# Minibinder variants against ribosomal protein uS9

The target is uS9, a protein of the small ribosomal subunit.

Target sequence: MTQAASSQRAVYWGTGRRKTAVARVRLVPGTGKLIINDRPGDQYLQYQEALLASVKAPLELLGLENSYDILVRAHGGGVHGQADAIKLGVARALCEVDPANRGPLKTEGYLKRDPRAVERKKYGLRKARKAPQYSKR

The site is an arginine-rich face of beta strands, together with nearby loops and part of a helix. The binder, a 66-residue minibinder, meets it with two helices and the acidic loop between them.

Starting binder sequence: DEDEEELDRAFDAGFARYHRRNAARLAPRGIRPDDNDDDDEGEELALRIMDAALRRWLERVRRRHQ

All structures and outcomes here are computed rather than measured, and real binding may differ. Each mutant is built on the running best, initially the starting design, and compared with it. Mutations always refer to the binder.

## 1. Asn36Tyr

Asn36, in the binder's loop, only grazes target Arg17 and Lys19. The predicted outcome of Asn36Tyr is a loss of binding to the target. The mutant cannot be placed reliably, so its contacts are unknown. The loop may have trouble accommodating a bulky ring, and Asn36 stays.

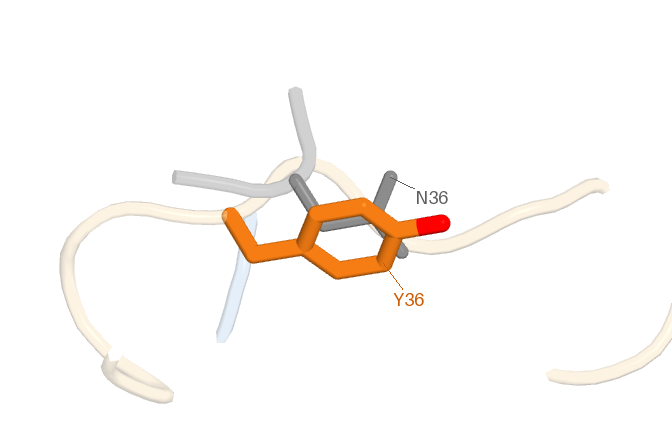
Asn36Tyr laid onto the earlier pose, with the old side chain gray and the new one orange; target residues, blue in close-ups, are too distant to appear here. Throughout, dashed lines are the polar contacts of just the one model drawn; the discussion ignores those that don't recur across predictions.

## 2. Phe15Glu + Pro33Tyr

Phe15, in binder helix 1, lies against target Val22, Arg73, Ala74 and His75, while Pro33 in the binder's loop rests on target Thr20. Phe15Glu + Pro33Tyr is predicted to destabilize the complex. No dependable pose emerges. Putting a charge in place of a well-packed ring is a plausible cause, but the two effects cannot be separated. Neither mutation is kept.

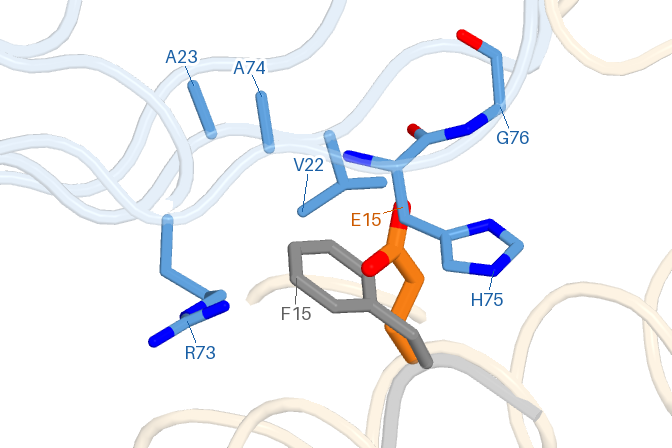
Phe15Glu laid onto the earlier pose, with target Val22, Arg73, Ala74 and His75.

## 3. Leu7Val

Leu7, in binder helix 1, leans on target Trp13. In the Leu7Val variant, predicted recognition of the target is poorer than in the running best. The binder's position becomes uncertain. Valine is shorter and less suited to a helix than leucine, and either property could matter. Leu7 stays.

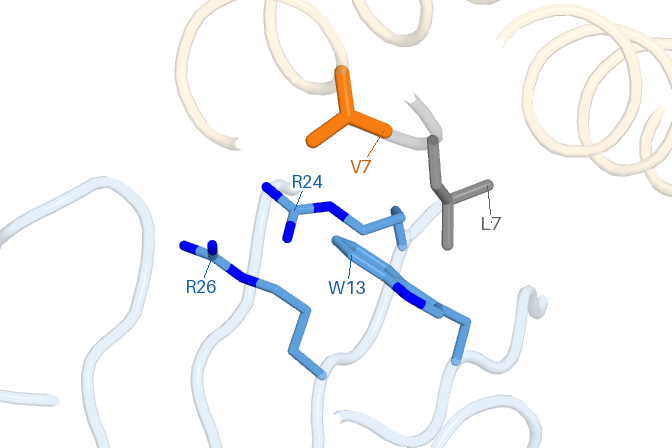
Leu7Val with target Trp13, Arg24 and Arg26.

## 4. Asp8Ala + Asp39Gly

Asp8, in binder helix 1, lies against target Arg73 and forms a salt bridge with it, but is also near the like charge of target Asp38. Binder Asp39, in the loop, has a backbone hydrogen bond to target Arg17. After Asp8Ala + Asp39Gly, the computed affinity is lower. There is no trustworthy pose to inspect. Removing the salt bridge or loosening the loop with glycine could be responsible, and both mutations are dropped.

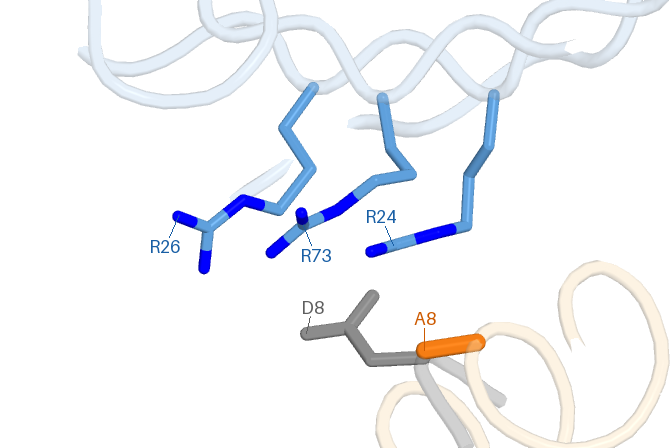
Asp8Ala with target Arg24, Arg26 and Arg73.

## 5. Leu7Trp

Binder Leu7, the helix 1 partner of target Trp13, becomes a large aromatic residue. The Leu7Trp form is expected to grip the target less tightly. It finds no clear placement. With both a smaller and a larger side chain faring worse, the starting design seems to prefer leucine's size and shape, and Leu7 stays.

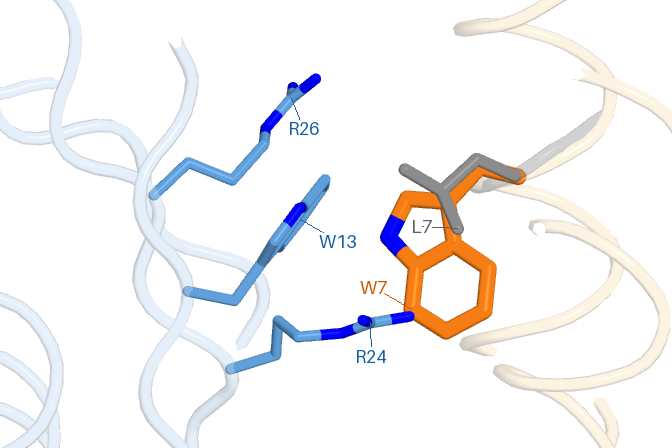
Leu7Trp laid onto the earlier pose, with target Trp13, Arg24 and Arg26.

## 6. Phe15Leu

Binder Phe15, which spans target Val22, Arg73, Ala74 and His75, now changes alone. The modelled outcome of Phe15Leu is a loss of binding. The arrangement of the complex is left in doubt. Hydrophobicity alone appears insufficient, and this patch may need a broad, flat ring to cover it. Phe15 is retained.

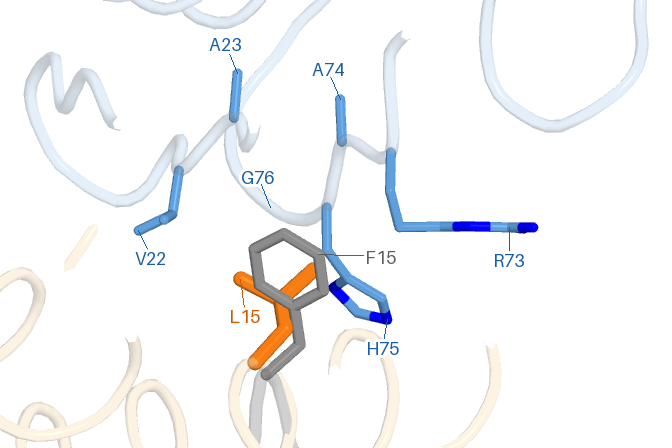
Phe15Leu laid onto the earlier pose, with target Val22, Arg73, Ala74 and His75.

## 7. Asp8Asn + Glu43Asp

Binder Asp8 pairs with target Arg73 while sitting close to target Asp38. Glu43, in binder helix 2, forms a salt bridge with target Arg92 and lies against target Arg113. Asp8Asn + Glu43Asp is predicted to stabilize the complex greatly.

The new Asn8 still touches target Arg73, giving up both the salt bridge and the like-charge pairing, and Asp43 keeps the glutamate's partners. Elsewhere, binder Asp37 settles against target Arg18, and binder Leu7 leaves target Trp13. Relief of repulsion and a shorter, less mobile acid may both help, though this mutant cannot divide the credit. It becomes the running best.

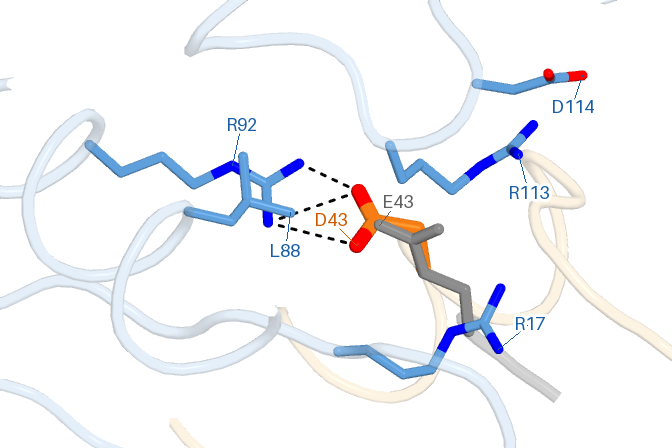
Glu43Asp with target Arg17, Arg92 and Arg113.

## 8. Asn8Trp

Binder Asn8 rests against target Arg73. In the Asn8Trp variant, computed recognition of the target is poorer than in the running best. Tryptophan touches the same arginine, so the contacts do not explain the loss. A small polar group may simply suit these charged surroundings better. Asn8 stays.

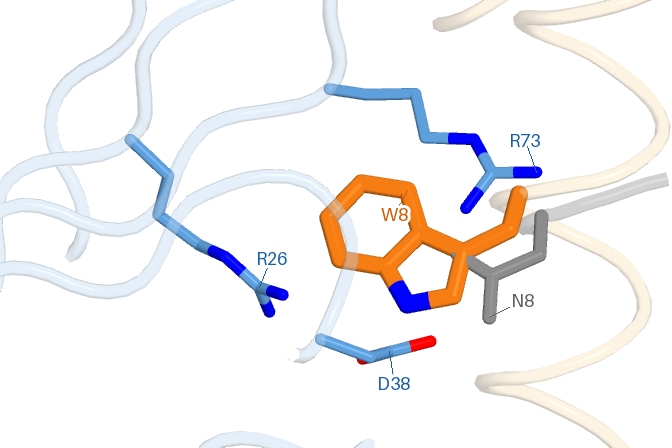
Asn8Trp with target Arg26, Asp38 and Arg73.

## 9. Asp34Glu

Asp34, in the binder's loop, forms a hydrogen bond with target Thr20. After Asp34Glu, the predicted affinity is higher. Glutamate loses that bond and only brushes target Lys19 and Thr20, leaving the gain without an evident structural cause. Glu34 is carried forward in the new running best.

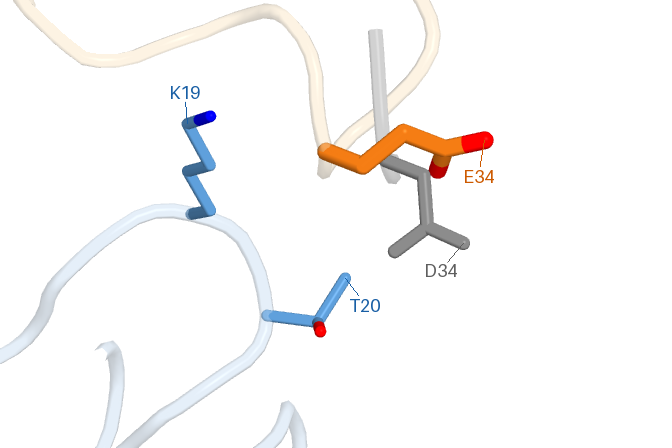
Asp34Glu with target Lys19 and Thr20.

## 10. Ala46Leu

Ala46, in binder helix 2, scarcely reaches target Thr15 and Arg17. The Ala46Leu form is predicted to grip the target more tightly. Leucine sits against target Thr15, Arg17 and Val22. Binder Phe15 also gains contact with target Arg24, and binder Asn36 gains a backbone hydrogen bond to target Arg17. The larger side chain probably fills space that alanine leaves empty over the strands. This mutant becomes the running best.

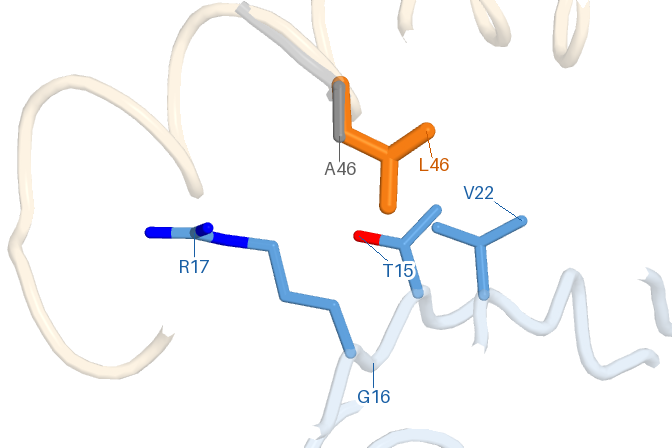
Ala46Leu with target Thr15, Gly16, Arg17 and Val22.

## 11. Asn36Trp + Asp51Glu

Binder Asn36 has its backbone hydrogen bond to target Arg17, and Asp51, in binder helix 2, forms a salt bridge with target Arg24. The predicted outcome of Asn36Trp + Asp51Glu is a large loss of binding.

The binder shifts, with the tryptophan lying on target Thr20 and the glutamate finding no lasting partner. New contacts appear, including a hydrogen bond from binder Asp12 to target His75, but binder Asn8 loses a hydrogen bond to target Asp38 and binder Phe15 leaves target Ala74. Bulk in the loop, the broken salt bridge or both may be responsible. Neither mutation is kept.

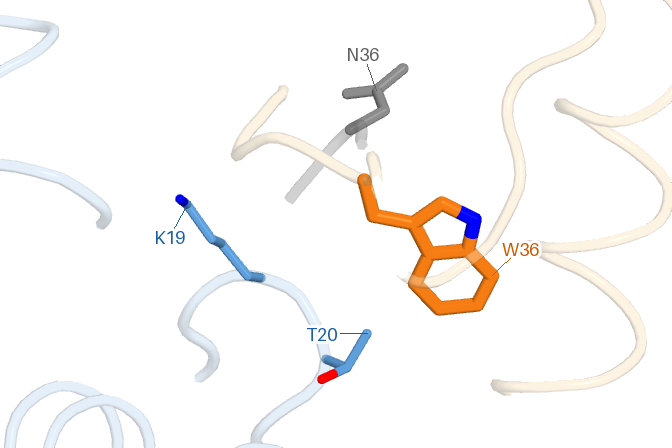
Asn36Trp with target Lys19 and Thr20, the old binder laid onto the new pose.

## 12. Asp51Tyr

Binder Asp51, the salt-bridge partner of target Arg24, changes on its own. Asp51Tyr destabilizes the modelled complex. Tyrosine makes no persistent contact with the target, although binder Asp38 comes to rest against target Arg113. Loss of the charge pair is the likely cost, and Asp51 stays.

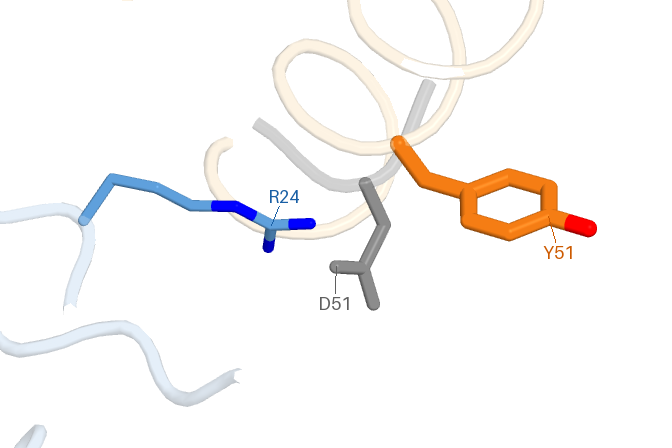
Asp51Tyr with target Arg24.

## 13. Asn22Met + Asp51Leu

Asn22, in binder helix 1, skims target Arg17, while binder Asp51 pairs with target Arg24. In the Asn22Met + Asp51Leu variant, predicted recognition is far poorer than in the running best.

Methionine has no stable contact, and leucine only grazes target Arg24. Binder Phe15 also loses that arginine, and binder Asn36 loses its bond to target Arg17. Every replacement of binder Asp51 breaks the salt bridge, which suggests a shared cause, though methionine may add to the damage. Both mutations are dropped.

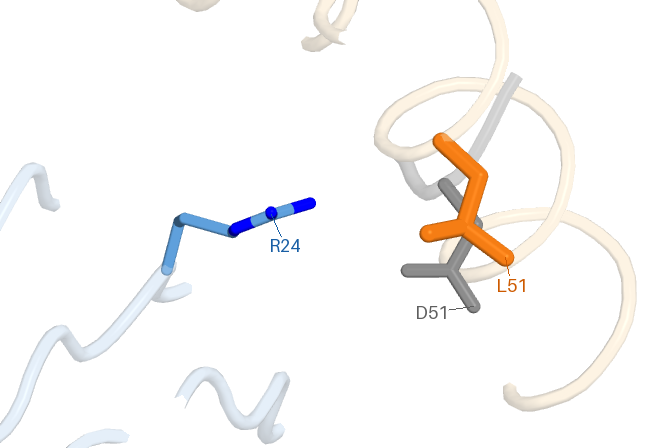
Asp51Leu with target Arg24.

## 14. Tyr18Val

Tyr18, in binder helix 1, hydrogen-bonds to target Arg17 and covers target Val22. After Tyr18Val, the expected affinity is much lower. The binder no longer docks convincingly. Valine has neither the ring nor the hydroxyl, so it probably cannot serve the nonpolar and polar partners together. Tyr18 is retained.

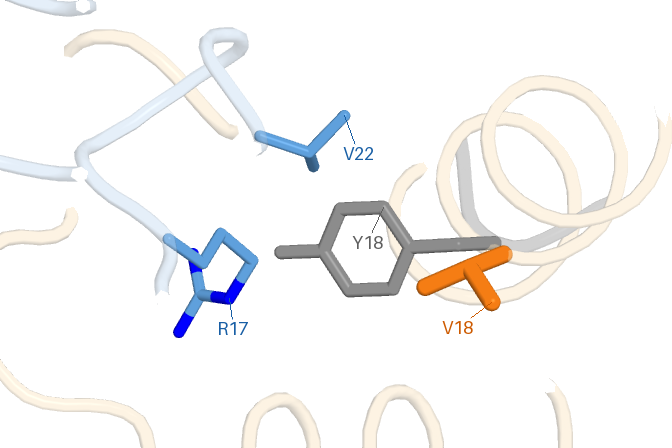
Tyr18Val with target Arg17 and Val22.

## 15. Asp43Glu

Binder Asp43 now forms salt bridges with target Arg17 and Arg92, and this mutation restores the starting residue. The Asp43Glu form is predicted to grip the target less tightly.

Glutamate keeps those bridges and also lies against target Arg17 and Arg113. However, binder Phe15 loses target Arg24, and binder Asp39 loses a salt bridge to target Arg17. The extra methylene may disturb the fit elsewhere, which suggests that the shorter acid contributes to the gain in mutant 7. Asp43 stays.

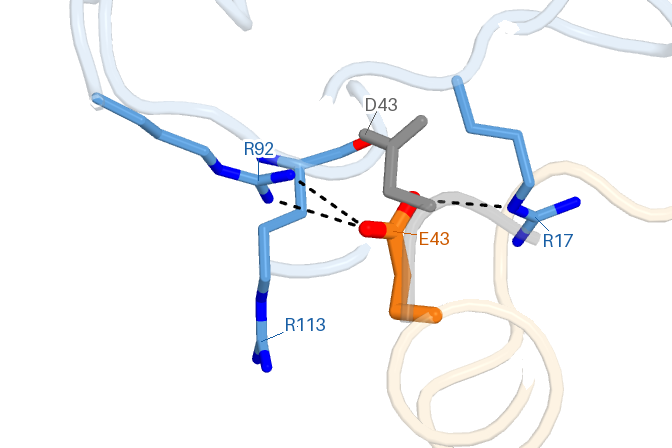
Asp43Glu with target Arg17, Arg92 and Arg113.

## 16. His19Asp

His19, in binder helix 1, makes only glancing contact with target Thr20, Val22 and His75. The computed outcome of His19Asp is no real change in binding. Aspartate gains a hydrogen bond to target His75, but at the edge of an interface such a bond may do little more than replace one to water. The running best keeps His19.

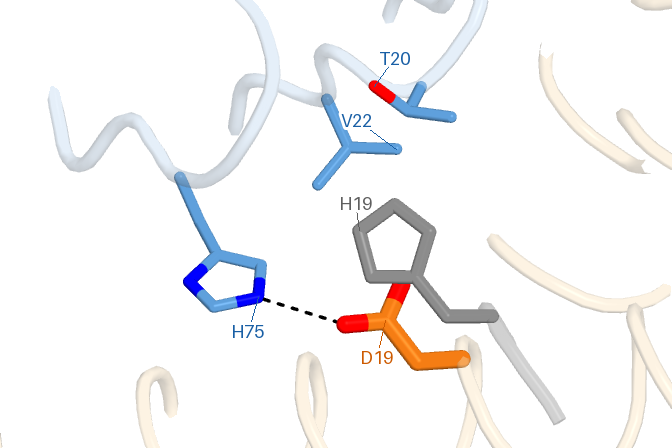
His19Asp with target Thr20, Val22 and His75.

## 17. Asp37Leu

Asp37, in the binder's loop, nestles against target Arg18 and Lys19, with a salt bridge to the arginine and a hydrogen bond to the lysine's backbone. Asp37Leu is predicted to destabilize the complex severely. Leucine makes only a backbone hydrogen bond to target Arg17. Binder Asn36 loses its own bond to that residue, and binder Phe15 loses target Arg24. The carboxylate probably anchors the loop in a way that a nonpolar group cannot, and Asp37 stays.

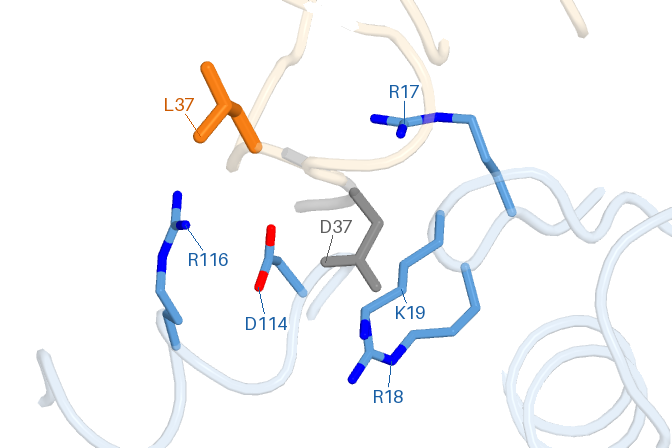
Asp37Leu with target Arg17, Arg18 and Lys19.

## The best design

Mutant 10 is the best overall, carrying Asp8Asn + Asp34Glu + Glu43Asp + Ala46Leu. It ranks far above the starting design, and its interface is predicted with confidence.

Final binder sequence: DEDEEELNRAFDAGFARYHRRNAARLAPRGIRPEDNDDDDEGDELLLRIMDAALRRWLERVRRRHQ

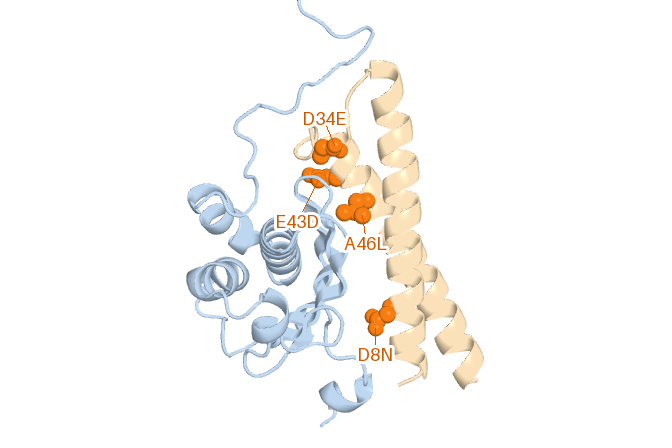
The whole final complex, with the target pale blue, the binder pale orange and the side chains that differ from the start as orange spheres.

## What this target wants from a binder

Over the strands, the predictions favor aromatic and nonpolar side chains of well-matched size. Binder Phe15 covers the target patch from Val22 to Arg24 and Arg73 to His75, binder Tyr18 links target Arg17 and Val22, and binder Leu46 fills in beside target Thr15. Binder Phe11, Met50 and Leu54 extend this surface toward target Trp13 and Arg24, though they are untested by mutation.

Around that core, the predictions favor short acids facing arginines: binder Asp37 with target Arg18, binder Asp43 with target Arg17 and Arg92, and binder Asp51 with target Arg24. The preference is local, since the loosely engaged binder position 34 does better with glutamate. Near target Asp38, the best design has a neutral asparagine at position 8, although its advantage over aspartate is not isolated.

The predictions disfavor replacing the rings at binder positions 15 and 18, removing the acids at 37 and 51, lengthening the acid at 43, and placing bulky aromatics at 8 or 36. In the starting design, they also prefer leucine at position 7 to a smaller or larger side chain.